# Editing a nanobody against a MarR family regulator

Our target is a MarR family transcriptional regulator: MSAPADGGHPWEVWRLFFETSARLTTEIEARLKEHGCSLMDYQVLLLLREAPGHRLRMGELAQRLVFSPSRLSYQIGVLERRGWVRRRRCTEDGRGLEAELTDEGLRAFRRLRPAHARDVEELFLSTLHDDDAERLRAVMERLAHRLGQ

Our starting nanobody, numbered sequentially along its chain, is: QVQLVESGGGVVQTGDSLMLSCTVSGHTFRLYNLGWFRQTPRKQREFVAAIGARDDSTIYGNSVKGRFTVSRDNAKNMVYLRMNSLKPEDTAVYFCAVSVYSLSGDIEEEDFAYWGQGTQVTVSS

The two are predicted to dock like this:
Amino acid sequence: MSAPADGGHPWEVWRLFFETSARLTTEIEARLKEHGCSLMDYQVLLLLREAPGHRLRMGELAQRLVFSPSRLSYQIGVLERRGWVRRRRCTEDGRGLEAELTDEGLRAFRRLRPAHARDVEELFLSTLHDDDAERLRAVMERLAHRLGQ
Amino acid sequence: QVQLVESGGGVVQTGDSLMLSCTVSGHTFRLYNLGWFRQTPRKQREFVAAIGARDDSTIYGNSVKGRFTVSRDNAKNMVYLRMNSLKPEDTAVYFCAVSVYSLSGDIEEEDFAYWGQGTQVTVSS
């Protein structure tokens, strides 16, 4: 396979990736906002839903989201005011805090999860040929490895 | 956009076998994880079986494990549920469904984005 002749081809691939990913993220965010939810809100709800008892220590949650403690505290505050999450003392030591999904939060997540999946399918998956998914996986796995993932 | 159509339901006797089929629209079928759920009146949908996109791994609900087999045919865009040793308790509307998420042990309705209209299976005593 011959290399591209112009010096702009690799740069154009990068530009396309960066700009298109940003536009996709913006569109996904807009779709979630129609349900009253930011993408960051959704990611918090997802992690709590997946966790045993639908709760995680605040430190663990910050680590998994790659948030600073202050960023997480702000985000949890937003979700608490919505009634979707509550803070509680950790049952084991009584001094640490956990975030826990409320019954309202669980109901919201059960509505949001399939809606978000439909948006991802419509906006992203539907554009792939069968081979594209495997090729994209290989490229993204190499990038993730480079970034220490 | 993704449309699912079940077929193969009907009335059978206890102990009989039946095979359900589901046709799934779209050129991305092989990327989907596929599942079967069932519903009786007054109950939430119950997970029956699922089959994965990449490795065809299967997961079964406890009440059907050992009796039911899920399979897929990527060339035909079809998912199947073979139901053996049917019991009156298996009487339900059966739905096929598409998930775009990785499936793990605790399969829930919210993991599935698109659903068929369902097909009735009735098992007479």
């Amino acid at each position: 396979m011959s290399a591209p002749a112009d010096g702009g081809h690799p740069w154009e691939v990068w530009r396309l990736f960066f700009e298109t990913s940003a536009r996709l993220t913006t569109e996904i965010e807009a779709r979630l906002k129609e349900h009253g939810c930011s993408l960051m809100d959704y990611q918090v709800l997802l992690l709590l839903r997946e966790a045993p008892g639908h709760r995680l220590r605040m430190g663990e949650l910050a680590q998994r989201l790659v948030f600073s403690p202050s960023r997480l505290s702000y985000q949890i505050g937003v979700l608490e005011r919505r009634g979707w999450v509550r803070r509680r003392r950790c049952t084991e030591d009584g001094r640490g805090l956990e975030a826990e999904l409320t019954d309202e939060g669980l109901r919201a997540f059960r509505r949001l999860r399939p809606a978000h999946a439909r948006d991802v399918e419509e906006l992203f998956l539907s554009t792939l040929h069968d081979d594209d998914a495997e090729r994209l996986r290989a490229v993204m796995e190499r990038l993730a490895h480079r970034l220490g993932q | 956009q993704v449309q699912l159509v079940e077929s193969g339901g009907g009335v059978v006797q206890t102990g009989d076998s039946l095979m359900l089929s589901c046709t799934v629209s779209g050129h991305t079928f092989r990327l989907y994880n596929l599942g079967w759920f069932r519903q009786t009146p007054r109950k939430q949908r119950e997970f029956v079986a699922a089959i994965g996109a990449r490795d065809d791994s299967t997961i079964y609900g406890n009440s059907v494990k050992g009796r039911f087999t899920v399979s897929r045919d990527n060339a035909k865009n079809m998912v199947y549920l073979r139901m053996n040793s049917l019991k009156p308790e298996d009487t339900a509307v059966y739905f096929c469904a598409v998930s775009v998420y990785s499936l793990s042990g605790d399969i829930e309705e919210e993991d599935f984005a698109y659903w068929g209209q369902g097909t009735q299976v009735t098992v007479s005593s």

Every structure and binding outcome here is computed rather than measured.

## Step 1

We begin with two nanobody edits, Tyr32→His in CDR1 and Tyr101→Ser in CDR3. Tyr32 hydrogen-bonds to target Glu121. Tyr101 lies against target Arg113 and Ala117, hydrogen-bonding to their backbones and to target Tyr42.

The pair ranks far worse, so the starting design remains our best so far, the incumbent. His32 keeps the Glu121 bond, but Ser101 hardly reaches Arg113. Losing the large ring is a plausible cause, though the edits are not separated.

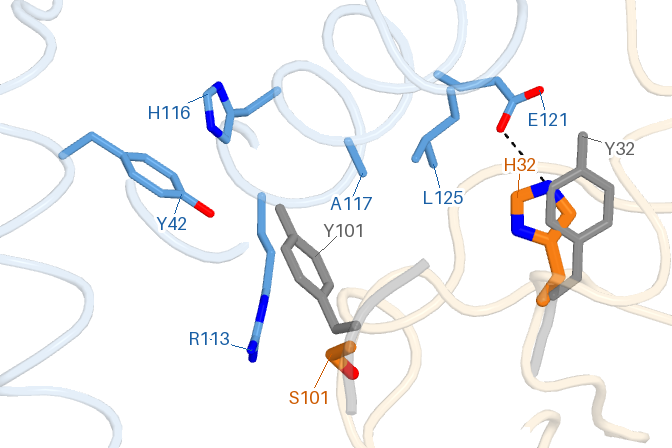
Tyr101→Ser and Tyr32→His, with old side chains gray, new ones orange, and target residues including Tyr42, Arg113 and Glu121 blue. The close-ups each come from a single predicted structure, whose polar contacts are dashed; only those that persist from model to model count as bonds in the text.

## Step 2

Next comes Arg54→Glu in CDR2. The original arginine rests against target Arg137, putting two positive charges together.

This edit outperforms the incumbent in silico, and we carry it forward. Glu54 forms a salt bridge with Arg137, so the gain probably comes from turning repulsion into attraction.

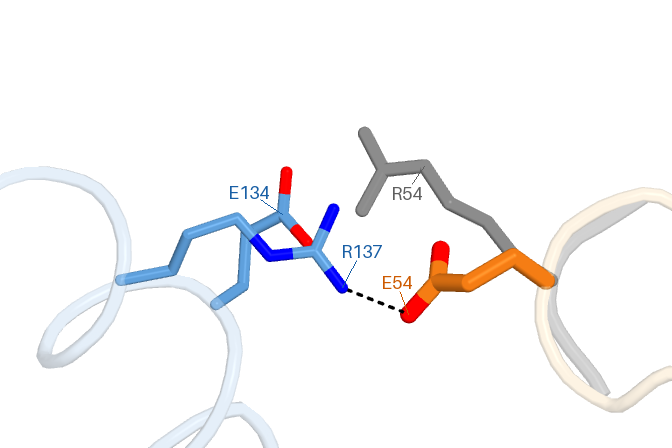
Arg54→Glu beside target Glu134 and Arg137.

## Step 3

Now consider Arg30→Tyr in CDR1, where the arginine hydrogen-bonds to the backbone of target Asp130.

The ranking hardly moves, and Arg30 stays. Tyrosine bonds to the same backbone, which suggests that either donor can do this job.

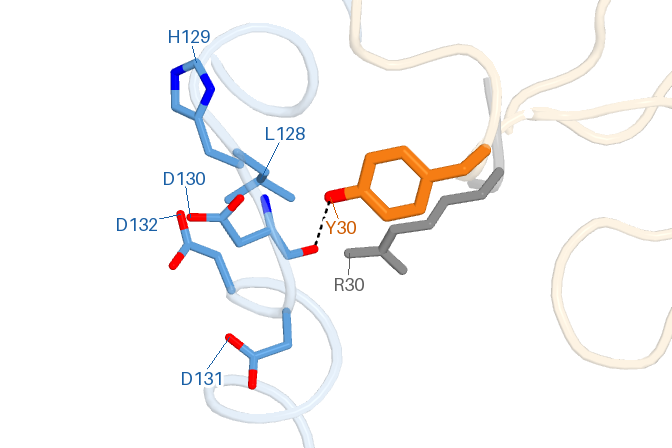
Arg30→Tyr near target His129, Asp130 and Asp131.

## Step 4

Here we have Thr28→Pro, Tyr101→Trp and Tyr114→Val. Thr28, in CDR1, only skims the target around Leu125 and Leu128. In CDR3, Tyr101 covers target Arg113 and Ala117, while Tyr114 leans on target Arg118 and hydrogen-bonds to Glu121.

The result is a much poorer predicted binder. Pro28 meets Leu128, but Trp101 makes contact without tyrosine's hydrogen bonds, and Val114 only brushes Arg118. The nanobody's Glu108 also loses its salt bridge to target Arg49. Either tyrosine replacement could be costly.

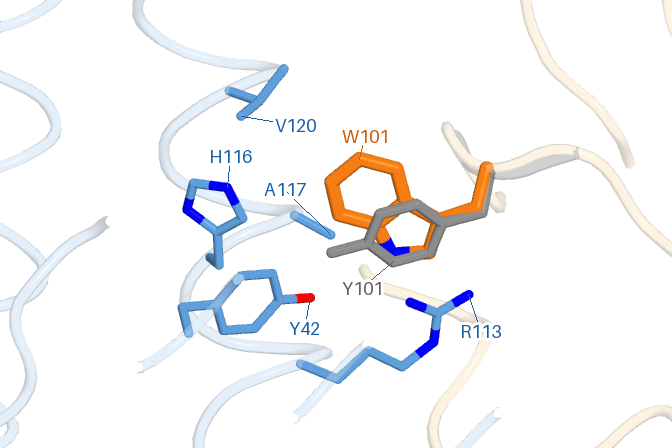
Tyr101→Trp among target Tyr42, Arg113, His116 and Ala117.

## Step 5

This step combines His27→Arg, Tyr101→Ile and Phe112→Tyr. His27, in CDR1, hydrogen-bonds to the backbones of target Ser126 and Leu128. Tyr101 sits as before, and Phe112, in CDR3, grazes target Pro114.

The combination underperforms in silico. Arg27 trades the Leu128 bond for one to target His129, Ile101 still touches target Arg113 and Ala117 without hydrogen bonds, and Tyr112 remains peripheral. A poorer fit at position 27 or 101 seems likeliest.

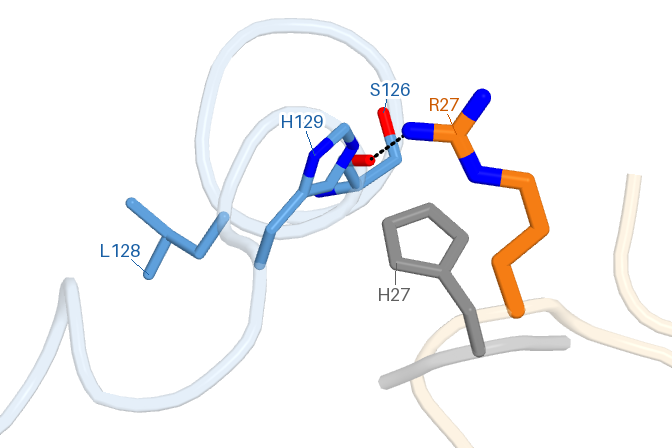
His27→Arg with target Ser126, Leu128 and His129.

## Step 6

What about Leu31→Val, Tyr32→Phe and Val100→Ile? In CDR1, Leu31 touches target Ala133 and Tyr32 bonds to target Glu121. Val100, in CDR3, nestles against target Ala117, Glu121 and Leu125.

The set is predicted to be harmless, but brings no gain and is not kept. Val31 draws back from Ala133, Phe32 rests on Glu121, and Ile100 reaches target Val120. Notice that Tyr101's hydrogen bond to target Tyr42 disappears along with Tyr32's bond, so neither appears essential.

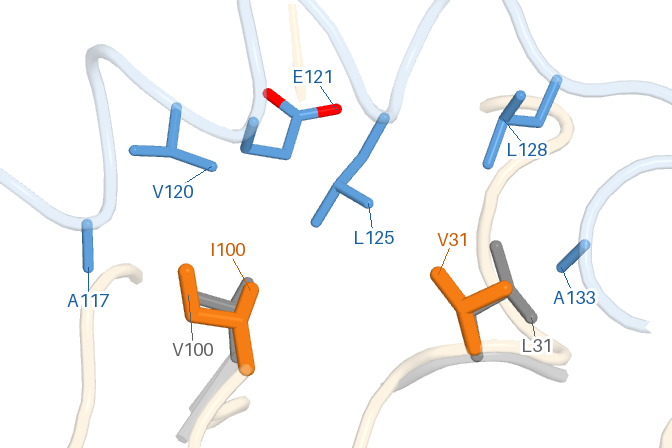
Val100→Ile and Leu31→Val with target Ala117, Val120, Leu125 and Ala133.

## Step 7

We turn to Arg30→Val, Tyr101→Phe and Glu108→Leu. Arg30 holds the backbone of target Asp130, Tyr101 hydrogen-bonds around target Arg113, and Glu108, in CDR3, pairs with target Arg49.

This variant ranks far worse. Val30 has no steady contact, Leu108 cannot form the salt bridge, and Phe101 keeps its ring contacts without the hydrogen bonds. Removing polar contacts at all these sites together may be too much.

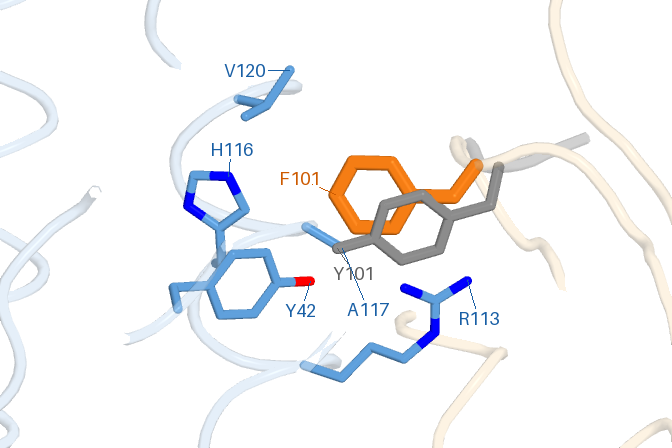
Tyr101→Phe near target Tyr42, Arg113 and Ala117.

## Step 8

Take Val100→Leu alone, at the patch formed by target Ala117, Glu121 and Leu125.

It ranks about level with the incumbent, which we retain. Leucine touches the same residues, so the patch seems to accept a somewhat larger aliphatic group. Tyr101 again loses its bond to target Tyr42 at no evident cost.

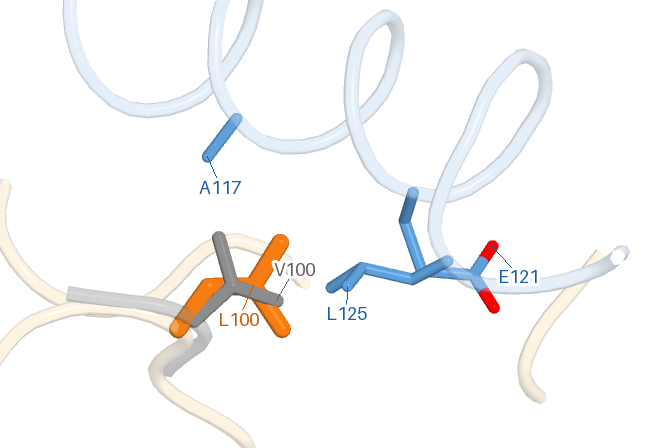
Val100→Leu against target Ala117, Glu121 and Leu125.

## Step 9

Staying in CDR3, we have Glu108→Lys, Glu110→Asp and Tyr114→Asn. Both glutamates form salt bridges with target Arg49, and Glu110 also pairs with target Arg110. Tyr114 lies across target Arg118 and Glu121.

Together they are predicted to be very harmful. The variant cannot be placed reliably on the target, so its contacts are unknown. Chemistry suggests that lysine would be repelled by these arginines, and that asparagine would cover less surface than tyrosine.

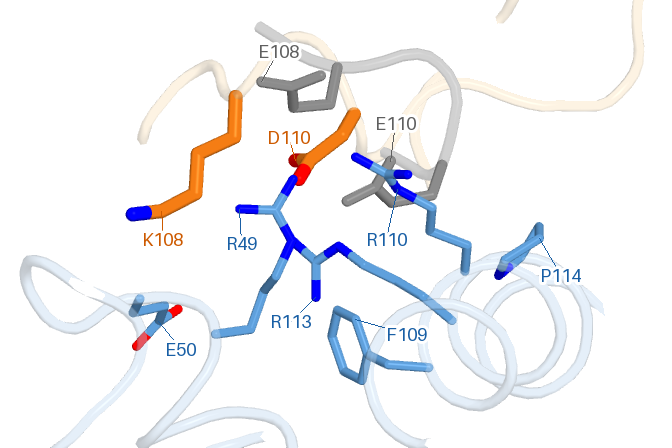
Glu110→Asp and Glu108→Lys, overlaid on the incumbent's pose, near target Arg49, Arg110 and Arg113.

## Step 10

Our edits now are Thr28→Ser, Arg30→Asn and Asp111→Trp. Thr28 sits loosely near target Leu125, Arg30 bonds to target Asp130, and Asp111, in CDR3, forms a salt bridge with target Arg113.

In silico, the variant underperforms badly. Ser28 gains a bond to the Leu125 backbone, but Asn30 scarcely reaches Asp130, and Trp111 offers Arg113 bulk in place of charge. Those losses may explain the drop, even though the nanobody's Glu110 takes over the pairing with Arg113.

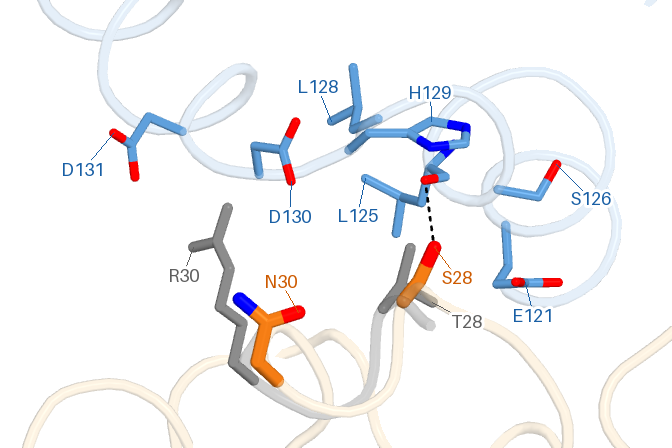
Thr28→Ser and Arg30→Asn along target Leu125, Leu128 and Asp130.

## Step 11

Next are Tyr32→Lys and Ala113→Ser. Tyr32 bonds to target Glu121, while Ala113, in CDR3, uses its own backbone to hydrogen-bond to target Arg118.

We get a far poorer predicted binder, with no trustworthy placement and so no contacts to explain it. You might expect lysine to suit a glutamate, but perhaps position 32 needs a ring, or position 113 has little room.

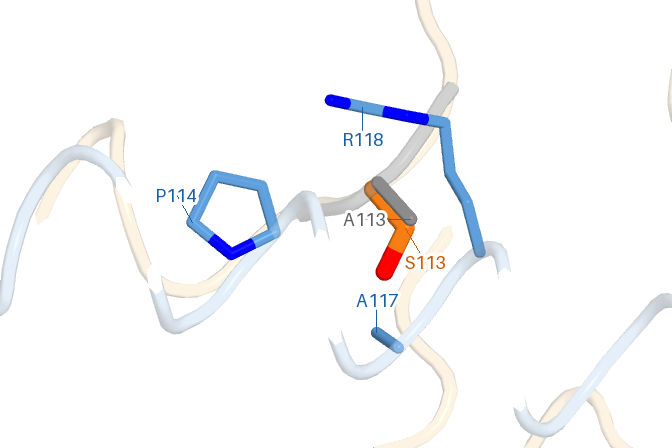
Ala113→Ser, overlaid on the incumbent's pose, near target Pro114, Ala117 and Arg118.

## Step 12

Now look at Phe112→Pro, where the phenylalanine makes only glancing contact with target Pro114.

The edit is predicted to be harmful. Proline is just as peripheral, yet the nanobody's Glu108 loses its salt bridge to target Arg49. Since proline restricts the backbone, the likely cause is a change in the shape of CDR3.

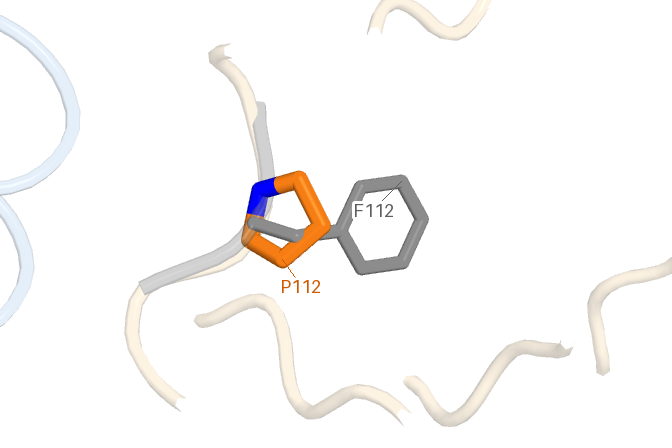
Phe112→Pro, with no target residue near enough to draw.

## Step 13

Here Tyr32→Phe comes with Glu110→Ser. Tyr32 donates a hydrogen bond to target Glu121, and Glu110 bridges target Arg49 and Arg110.

The pair ranks better and gives us a new incumbent. Phe32 lies against Glu121, Ser110 touches Arg110, and the nanobody's Glu108 picks up the salt bridge to Arg110. One glutamate may serve both arginines better than two crowded acids do, although we cannot credit either edit alone.

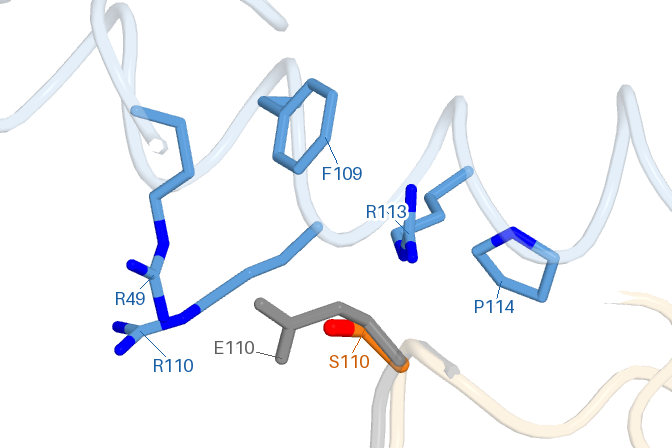
Glu110→Ser beside target Arg49, Arg110 and Arg113.

## Step 14

We move to Thr28→Asn, Asn33→Thr and Val100→Ile. Thr28 only brushes the target, Asn33 in CDR1 has no steady partner there, and Val100 touches target Ala117 and Leu125.

The set is predicted to be helpful, and all three edits join the incumbent. Asn28 hydrogen-bonds to the backbones of target Leu125 and Leu128, Ile100 adds target Val120 and Glu121, and Thr33 still makes no steady contact. Ile100 brought no net gain with its step 6 companions, which points toward Asn28 without proving it.

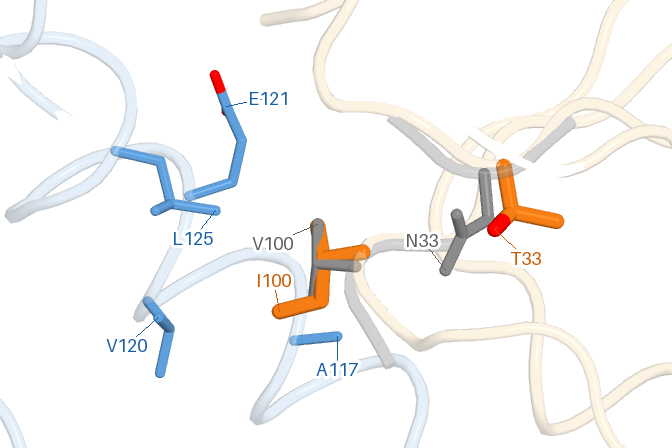
Val100→Ile and Asn33→Thr with target Ala117, Val120, Glu121 and Leu125.

## Step 15

Consider Arg30→Lys, Tyr101→Glu and Ala113→Arg. Arg30 now holds target Glu134 as well as Asp130. Tyr101 covers target Arg113 and Ala117, and Ala113 fits beside target Ala117 and Arg118.

Against the incumbent, this ranks far worse. Lys30 nearly loses contact. Glu101 pairs with target Arg113 but gives up Ala117, and the nanobody's new arginine pairs with target Glu121 while crowding the positive Arg118. The added salt bridges apparently cannot offset lost fit and repulsion.

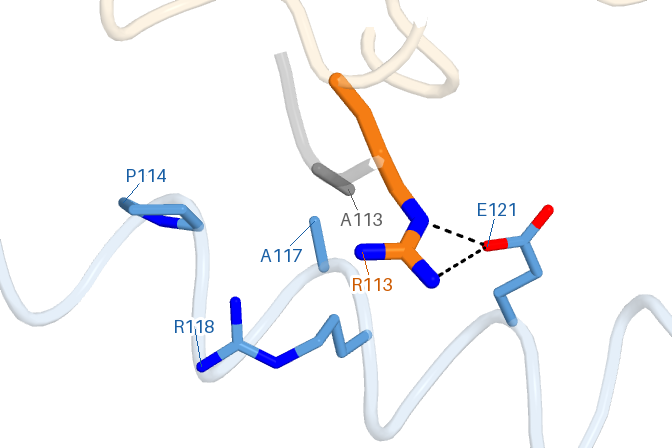
Ala113→Arg among target Ala117, Arg118 and Glu121.

## Step 16

This step pairs Asn28→Gly with Asp111→Ser. Asn28 bonds to the backbones of target Leu125 and Leu128, and Asp111 pairs with target Arg113.

The variant underperforms in silico and is dropped. Gly28 has no steady contact, and Ser111 reduces the salt bridge to a hydrogen bond. Either loss could matter, despite new salt bridges elsewhere in CDR3.

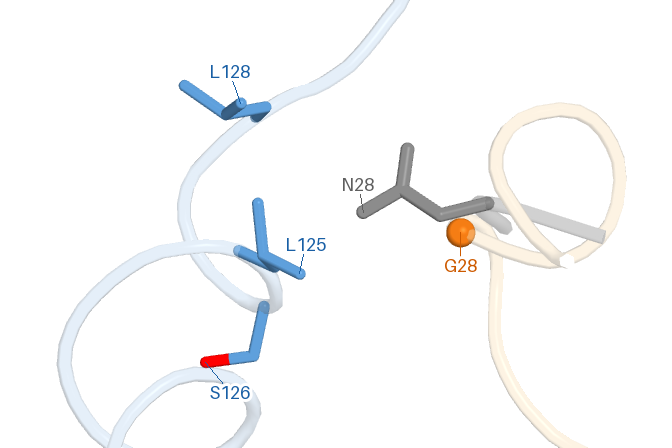
Asn28→Gly beside target Leu125, Ser126 and Leu128.

## What this target wants

The best design carries Thr28→Asn, Tyr32→Phe, Asn33→Thr, Arg54→Glu, Val100→Ile and Glu110→Ser. It ranks far better than the start, and its interface is predicted with confidence.

Its sequence is: QVQLVESGGGVVQTGDSLMLSCTVSGHNFRLFTLGWFRQTPRKQREFVAAIGAEDDSTIYGNSVKGRFTVSRDNAKNMVYLRMNSLKPEDTAVYFCAVSIYSLSGDIEESDFAYWGQGTQVTVSS

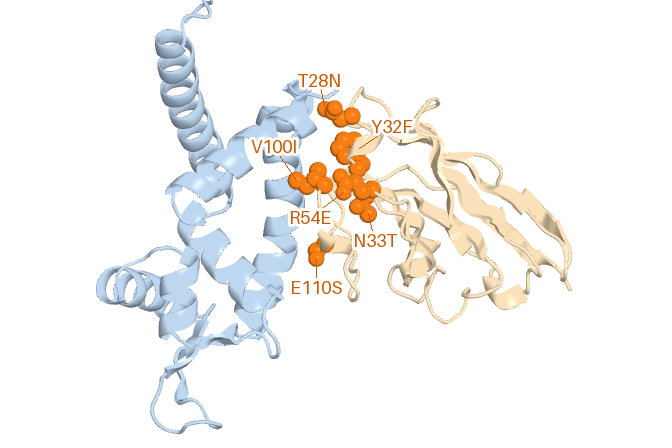
The final complex, with the target pale blue, the nanobody pale orange, and side chains changed from the start as orange spheres.

So what do the predictions favor? First, they favor well-placed acids facing the target's arginines: Glu54 at Arg137, Glu108 at Arg49 and Arg110, and Asp111 at Arg113. Only Glu54 shows its benefit in isolation, and nanobody position 110 does well with a small, neutral serine.

Second, they favor aliphatic and aromatic cover for the target's helical surface from Arg113 to Leu125, supplied by the nanobody's Phe32, Ile100, Tyr101, Tyr114 and small Ala113. Every variant replacing Tyr101 ranks worse, though each carries other edits too.

Third, they favor hydrogen-bonding side chains, here His27, Asn28 and Arg30, that reach the target backbone from Leu125 to Asp130.

They argue against positive charges beside the target's arginines, against shrinking the interface's aromatic side chains, and against proline at nanobody position 112.